The target is an NADPH-dependent FMN reductase-like domain-containing protein from Burkholderiales.

Target sequence: MTRIVALSGSLSRPSRTRALVTAIAERIADGRPAGTDARIDIVDIAELASSLAGVTSFERLPAPVAAAQDLLTQADVVVLGSPVYKGSYSGLFKHFIDLLDPTRLRGKVAVLAATGGSDRHALVLEHQWRPLASFLELHTVPAGVYVRDSEFEQYQLAADRVASQARIELAAAQARALLGWPLVSATTVALAA

Starting minibinder sequence: SLEIIIRMYIDEARRVVRMIEESDDEDLRRELIEYLISLLRSFIKYLYWYIERERERGRGRRR

In silico complex, binder last:
Amino acid sequence: MTRIVALSGSLSRPSRTRALVTAIAERIADGRPAGTDARIDIVDIAELASSLAGVTSFERLPAPVAAAQDLLTQADVVVLGSPVYKGSYSGLFKHFIDLLDPTRLRGKVAVLAATGGSDRHALVLEHQWRPLASFLELHTVPAGVYVRDSEFEQYQLAADRVASQARIELAAAQARALLGWPLVSATTVALAA
Amino acid sequence: SLEIIIRMYIDEARRVVRMIEESDDEDLRRELIEYLISLLRSFIKYLYWYIERERERGRGRRR
């Protein structure tokens, strides 16, 4: 059983960020080897916000927060997503991470994802999420995924957004490679270079 | 395999280099260089992890 956990740091319901991290998780799972089961769980900060916002101690966490941490601890792959808020991930995204024992994520495969309102924010995840993932000792795939808010229609990434869809597939393929899954077409990957 | 993972990092680094070459905005260019640096650090970290994992696997197989 391969466990994929997608974290969405959005405070909104519905959420473009949630849709993005879900799509990435699904693309990872879709390339699983025959006979391999995969499970996707979503940790949604918007759903946790009332339990999470008032936490001031690392001990005796509220049950929903502790359960969400347990999902991440058991994951083989984490998709770490947040909208860009004020030049970084959301405050509650970071608060949730701050409450986690950093050693529990060590060595897991990670995909970094962000949504935002401007092309100027495309590199915020590289300057903010990637150093955090490095500190947590995650094995982060090289391809970060940034999708502009305007590329979503009714909170779903439109299928005709070819570049963003290809970027999602690239990141998912890199995650599958770090998991040690056989490539669907190793020759195709080599030839695409 | 290790070769595929090395290629993944190199391919992304080459993509970032092309973006730097095509950039005529000094602020964007600086941000892309910082991204390239961050990417290369992640790559080196993965290689160190790989070597240590190989040593651990060698010892573990005798048990």

All structures and binding effects described here are computed predictions, not measurements.

## Variant 1: D11N and Y48E

Q: The binder's Asp11, in helix 1, and Tyr48, in helix 2, make no steady contact with the target. What happens when they become asparagine and glutamate?

A: Predicted binding is stronger, and this becomes the working design. Asn11 hydrogen-bonds to the backbone of the target's C-terminal Leu191, Ala192 and Ala193, while Glu48 makes no lasting contact. The binder's Ile4 gains packing against target Leu191, and its Trp49 loses a hydrogen bond to target His139. Unlike aspartate, asparagine can donate hydrogen bonds to backbone carbonyls, which may secure the target's tail, although neither change is tested alone.

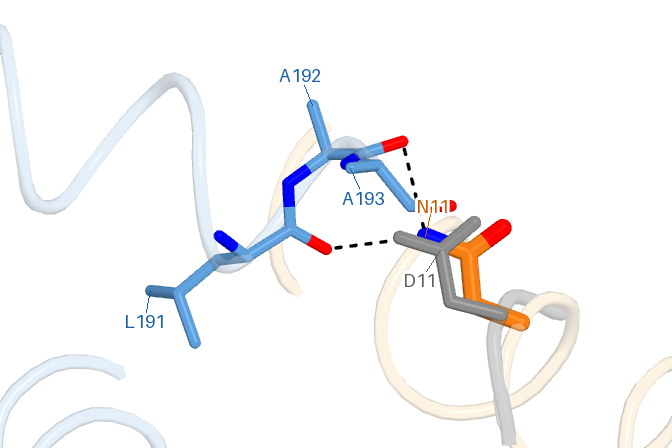
D11N is shown with the old side chain in gray, the new one in orange, and target Leu191, Ala192 and Ala193 in blue. The close-ups each come from a single predicted structure, whose polar contacts are dashed; the text follows the consensus of the predictions, so the two can differ.

## Variant 2: K45Q

Q: Lys45, in binder helix 2, only grazes the target's Ser134 and Glu137. How does glutamine compare?

A: The variant is more likely to bind, by the model, and K45Q is kept. Gln45 hydrogen-bonds to the backbone of Ser134. A shorter, neutral amide probably settles against this backbone more readily than a flexible, charged lysine.

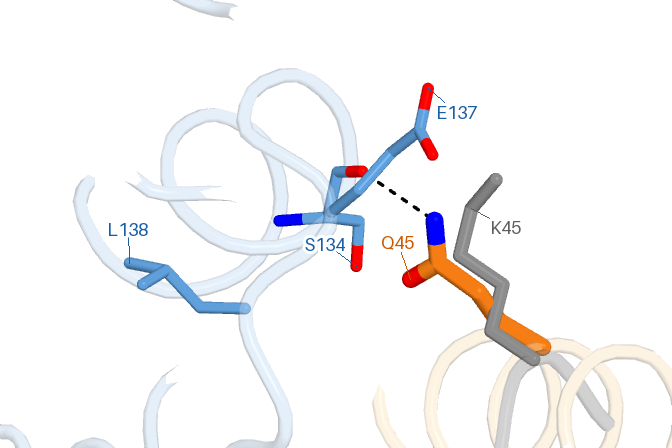
K45Q is shown with target Ser134, Glu137 and Leu138.

## Variant 3: E31S and W49R

Q: In binder helix 2, Glu31 rests against the target's His127, and Trp49 against its His139. What do serine and arginine do in their places?

A: The pair underperforms badly in silico and is dropped. Ser31 has a backbone hydrogen bond with His127 but lacks the packing. Arg49 still touches His139 and forms a salt bridge with target Glu137, but lies near the like charge of target Arg106. The binder's Tyr46 also loses contact with His139. Lost packing and repulsion may outweigh the salt bridge, though the blame cannot be divided between the changes.

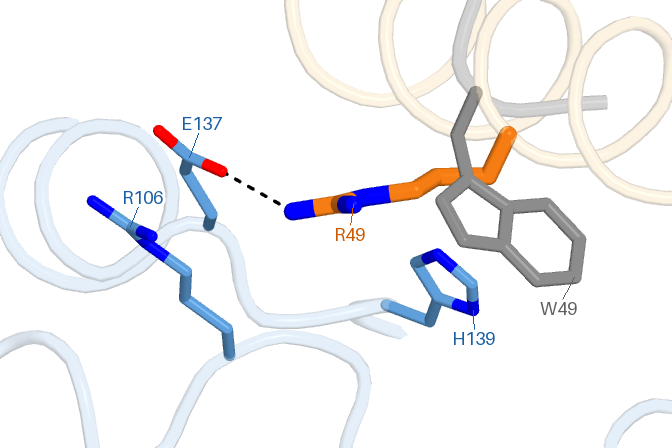
W49R is shown with target Arg106, Glu137 and His139.

## Variant 4: E31D and L39F

Q: The binder's Glu31 lies against target His127, and its Leu39, also in helix 2, against target Pro142. What follows from shortening the first and enlarging the second?

A: Predicted binding is much weaker, so neither change is kept. Asp31 has a backbone hydrogen bond with His127 without packing against it, and Phe39 still meets Pro142. Aspartate may be too short despite retaining the charge, or the phenyl ring may crowd a space suited to leucine.

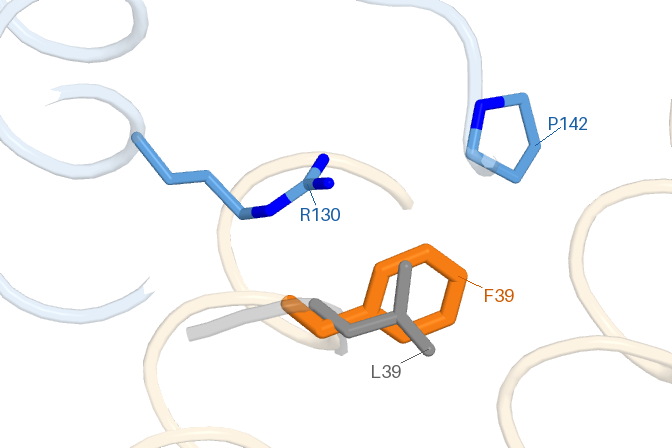
L39F is shown with target Arg130 and Pro142.

## Variant 5: I5L

Q: Ile5, in binder helix 1, packs against the target's Leu178. What is the effect of its isomer, leucine?

A: The change is predicted to be strongly deleterious, and Ile5 stays. Leu5 makes only glancing contact with Leu178. Both side chains are hydrophobic, so shape is the likely cause: isoleucine branches at the beta carbon, nearer the backbone, and apparently puts its bulk where this site needs it.

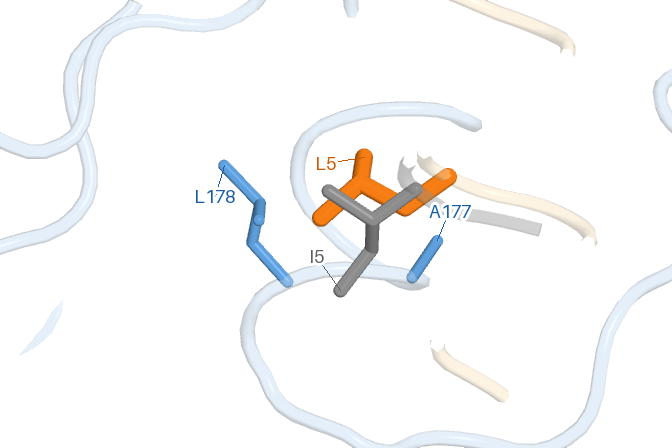
I5L is shown with target Ala177 and Leu178.

## Variant 6: I5T

Q: How does threonine fare in place of the binder's Ile5, against the same target Leu178?

A: It is computed to be unfavorable, though less so than leucine, and is set aside. Thr5 preserves the contact with Leu178, which the binder's Met8 now also reaches. Threonine shares isoleucine's beta branch, which may retain the fit, but offers less hydrophobic surface.

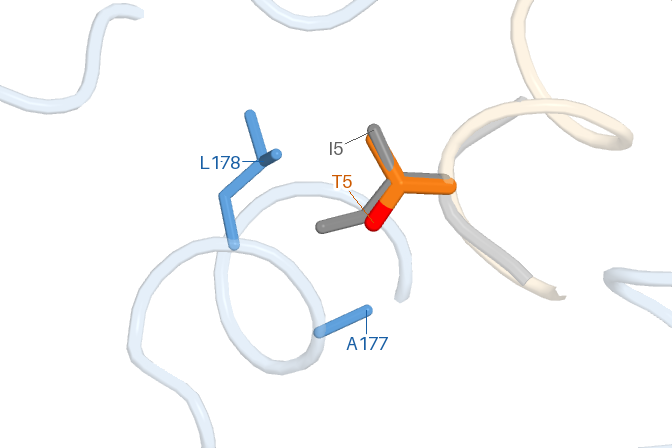
I5T is shown with target Ala177 and Leu178.

## Variant 7: I5D and E31R

Q: The binder's Ile5 contacts target Leu178, and its Glu31 contacts target His127. What if they become aspartate and arginine?

A: This variant is far less likely to bind, by the model, and is discarded. No reliable bound arrangement emerges, so its contacts cannot be read. A carboxylate beside Leu178 would plausibly be costly, but the charge reversal at binder position 31 could also contribute.

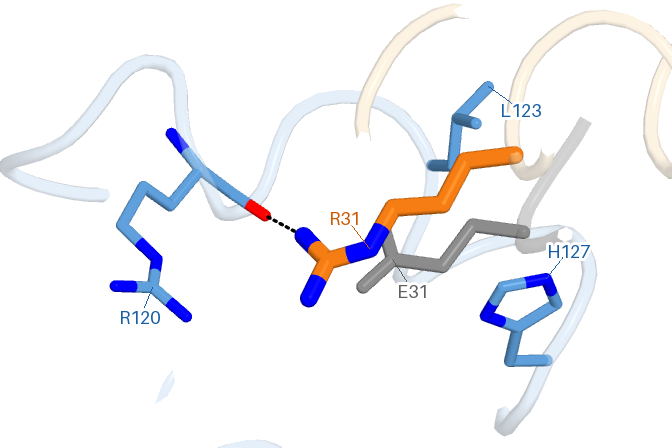
E31R is shown with target Arg120, Leu123 and His127.

## Variant 8: R14V and L32K

Q: Arg14, in binder helix 1, has no stable target contact, while Leu32, in helix 2, sits against the target's Leu123. How do valine and lysine perform there?

A: Together they underperform in silico and are not kept. Val14 makes no steady contact either, and Lys32 still lies against Leu123. A charged group may be unwelcome beside that hydrophobic side chain, although valine's low helix propensity could also matter.

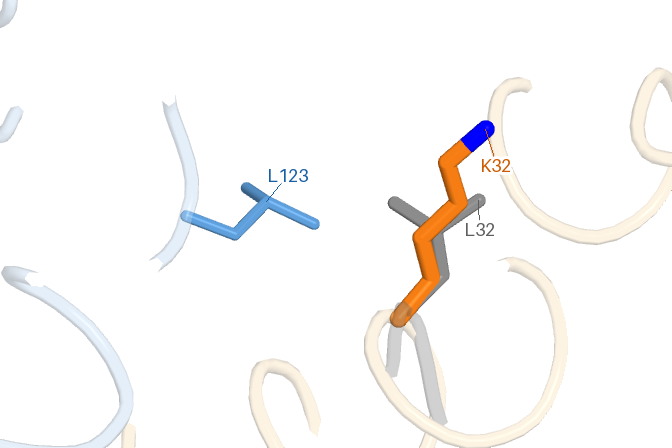
L32K is shown with target Leu123.

## Variant 9: L28Y

Q: Leu28, in binder helix 2, just brushes the target's Leu123. What does the larger tyrosine do?

A: The change is predicted to be neutral, and the working design keeps leucine. Tyr28 does pack against Leu123, but this contact, probably at the rim of the interface, seems to add little.

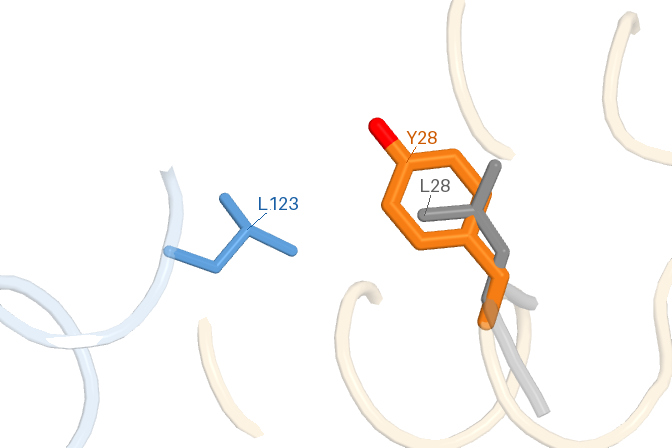
L28Y is shown with target Leu123.

## Variant 10: E34R

Q: Glu34, in binder helix 2, lightly touches the target's His127. Does reversing its charge matter?

A: Predicted binding is about the same, and Glu34 remains. Arg34 touches His127 just as lightly, while the binder's Glu31 gains a hydrogen bond to that histidine. Charge at position 34 appears unimportant.

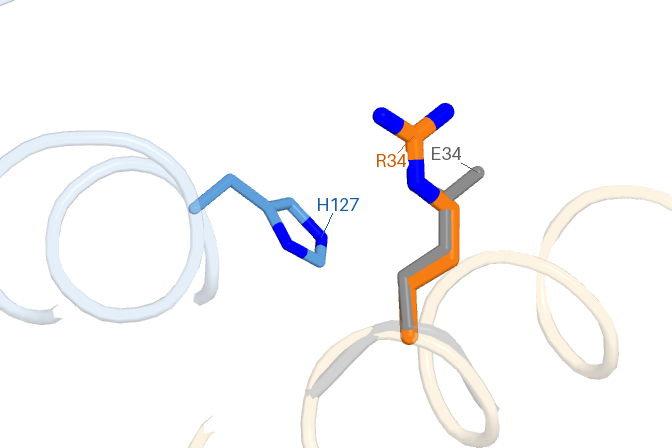
E34R is shown with target His127.

## Variant 11: S38N

Q: Ser38, in binder helix 2, makes only faint contact with the target's Glu126, Arg130 and Pro131. What comes of replacing it with asparagine?

A: The change is predicted to be beneficial and joins the working design. Asn38 hydrogen-bonds to the backbone of Glu126 and packs against Pro131, and the binder's Glu34 now rests against target His127. The longer amide probably spans a gap that serine cannot.

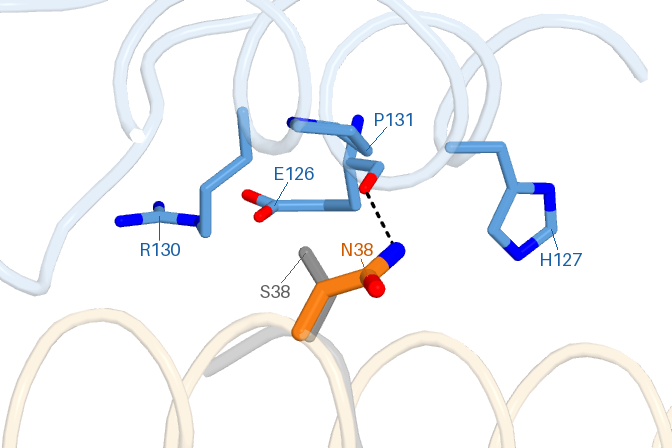
S38N is shown with target Glu126, His127, Arg130 and Pro131.

## Variant 12: E31F

Q: The binder's Glu31 now both packs against target His127 and has a backbone hydrogen bond with it. How does phenylalanine compare?

A: Predicted binding is weaker, so Glu31 stays. Phe31 retains both interactions, and the binder's Glu34 gains a hydrogen bond to His127, so the contacts do not explain the loss. A long, acidic side chain may simply suit this spot, which would fit the other replacements tried here.

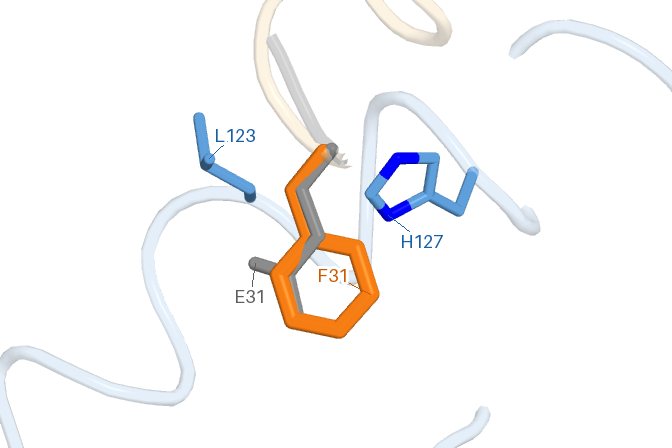
E31F is shown with target Leu123 and His127.

## Variant 13: E3A and E34R

Q: Glu3, in binder helix 1, has no lasting target contact, and the binder's Glu34 now packs against target His127. What happens with alanine and arginine, respectively?

A: The pair performs about the same in silico and is not adopted. Ala3 stays clear of the target, Arg34 takes over the packing against His127, and the binder's Met8 loses contact with target Ala177. Either long side chain apparently serves at position 34, whatever its charge.

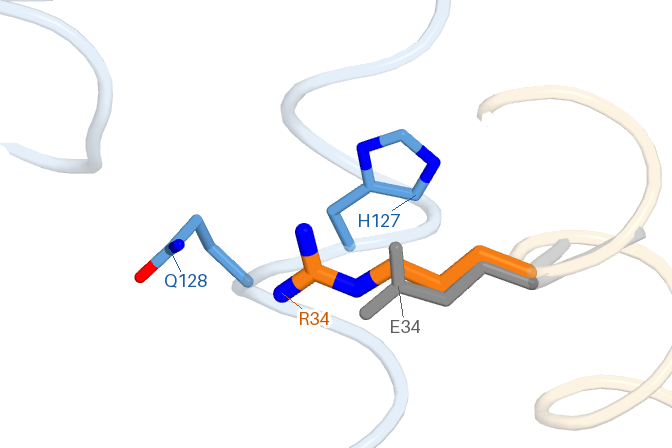
E34R is shown with target His127 and Gln128.

## Variant 14: L32I

Q: The binder's Leu32 packs against target Leu123. What does moving its branch point do?

A: The change is computed to be neutral, and Leu32 is retained. Ile32 only skims Leu123, at no evident cost. Together with the lysine variant, this suggests that hydrophobic character may matter more here than exact fit.

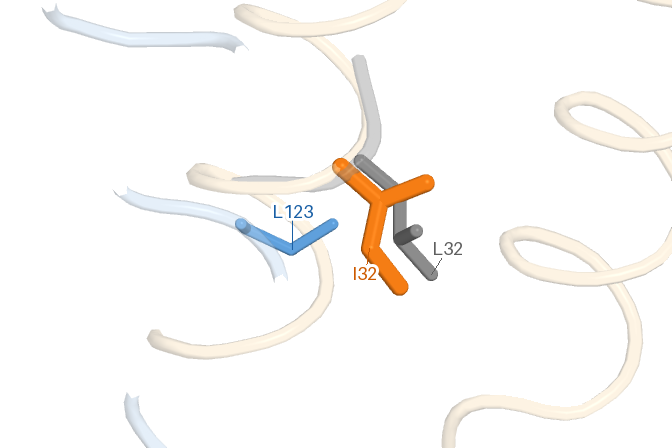
L32I is shown with target Leu123.

## Variant 15: R14A

Q: The binder's Arg14 makes no steady contact with the target. What is the effect of trimming it to alanine?

A: The variant is about as likely to bind, by the model, and the working design stands. Ala14 likewise has no target partner. The arginine seems dispensable, so its removal alone probably does not explain Variant 8.

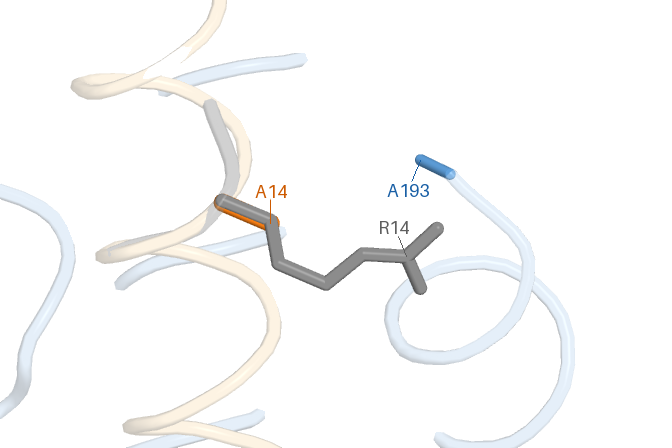
R14A is shown with target Ala193.

## Variant 16: Y35A and Y50W

Q: In binder helix 2, Tyr35 packs against the target's Leu123 and Glu126, while Tyr50 has no stable target contact. How do alanine and tryptophan fare?

A: The pair outperforms the working design in silico, and both changes are carried forward. Ala35 touches only Glu126, and Trp50 makes no steady contact. A small, helix-favoring residue may let helix 2 sit more comfortably against the target, but tryptophan could instead help the binder's own fold, and neither change is isolated.

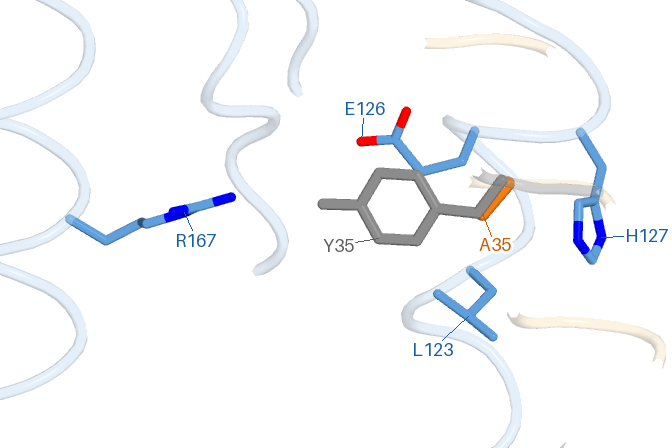
Y35A is shown with target Leu123, Glu126, His127 and Arg167.

## Variant 17: R14A and E56R

Q: Neither the binder's Arg14 nor its Glu56, late in helix 2, holds a contact with the target. What results from alanine and arginine there?

A: Predicted binding is essentially unchanged, and neither change is kept. The new residues also lack steady contacts, consistent with both positions lying outside the interface.

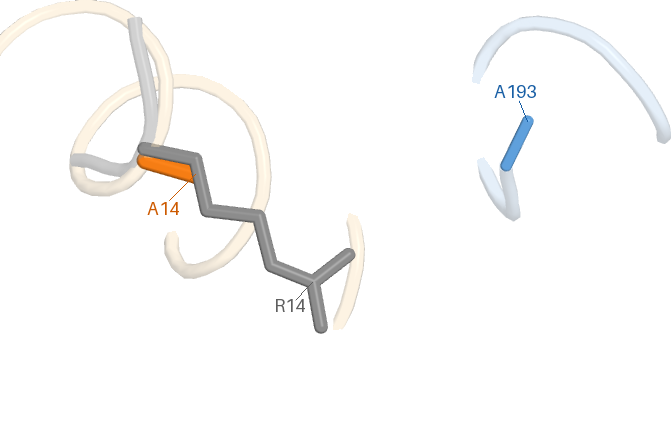
R14A is shown with target Ala193.

## Variant 18: N11G and A35I

Q: The binder's Asn11 hydrogen-bonds to the backbone of target Leu191 and Ala193, and its Ala35 touches target Glu126. What do glycine and isoleucine do in their places?

A: The combination is computed to be unfavorable and is dropped. Gly11 loses the hydrogen bonds, while Ile35 packs against target Leu123, Glu126 and His127. The binder's Ile4 and Arg7 lose their hold on target Thr188, Leu191 and Ala192, although its Ile5 and Met8 gain other contacts. Loosening of the target's tail is a likely cause, but glycine may also destabilize helix 1, and bulk at position 35 may be a liability.

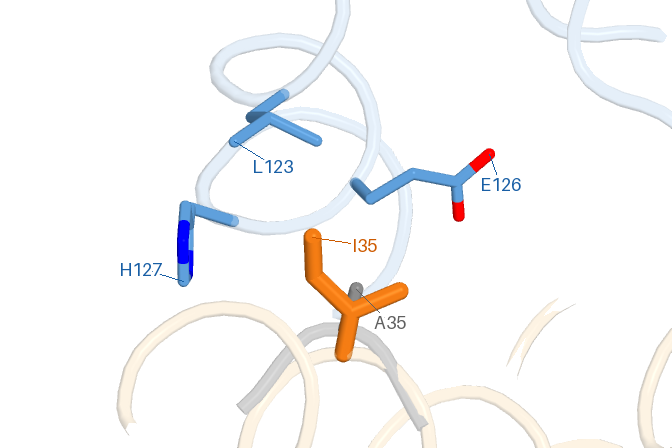
A35I is shown with target Leu123, Glu126 and His127.

## The final design

The best design overall is Variant 16, carrying D11N, Y35A, S38N, K45Q, Y48E and Y50W. Its predicted binding is much stronger than that of the starting design, and its interface is modelled with confidence.

Final sequence: SLEIIIRMYINEARRVVRMIEESDDEDLRRELIEALINLLRSFIQYLEWWIERERERGRGRRR

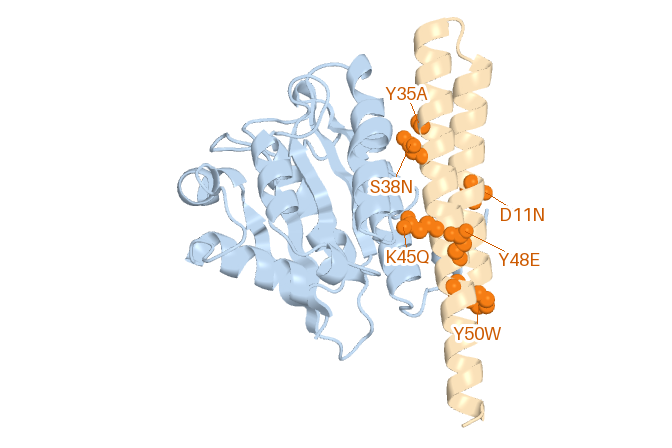
The final complex is shown with the target in pale blue, the binder in pale orange, and side chains that differ from the start as orange spheres.

## What this target wants

The predictions favor a hydrophobic face on binder helix 1, with Ile5 against target Leu178 and Ile4 and Met8 meeting the target's C-terminal region. Position 5 appears to need both beta branching and hydrophobic bulk. Binder Met8, Tyr9, Glu12 and Leu39 gather around target Pro142, and Glu12 forms a salt bridge with target Arg167, though of these only Leu39 is varied.

They also favor neutral amides that reach the target's backbone: binder Asn38 to Glu126, Gln45 to Ser134 and, with less direct evidence, Asn11 to the tail. Along helix 2, the preferred design has Glu31 at target His127, a hydrophobic residue at position 32 beside target Leu123, a small one at 35, and aromatic Tyr46 and Trp49 at target His139.

The predictions argue against replacing the binder's Ile5 or Glu31. From paired changes only, they also caution against Gly11, Lys32, Ile35, Phe39 and Arg49. Binder positions 3, 14, 28, 34 and 56 tolerate change with little predicted effect, and added contact alone does not reliably strengthen computed binding.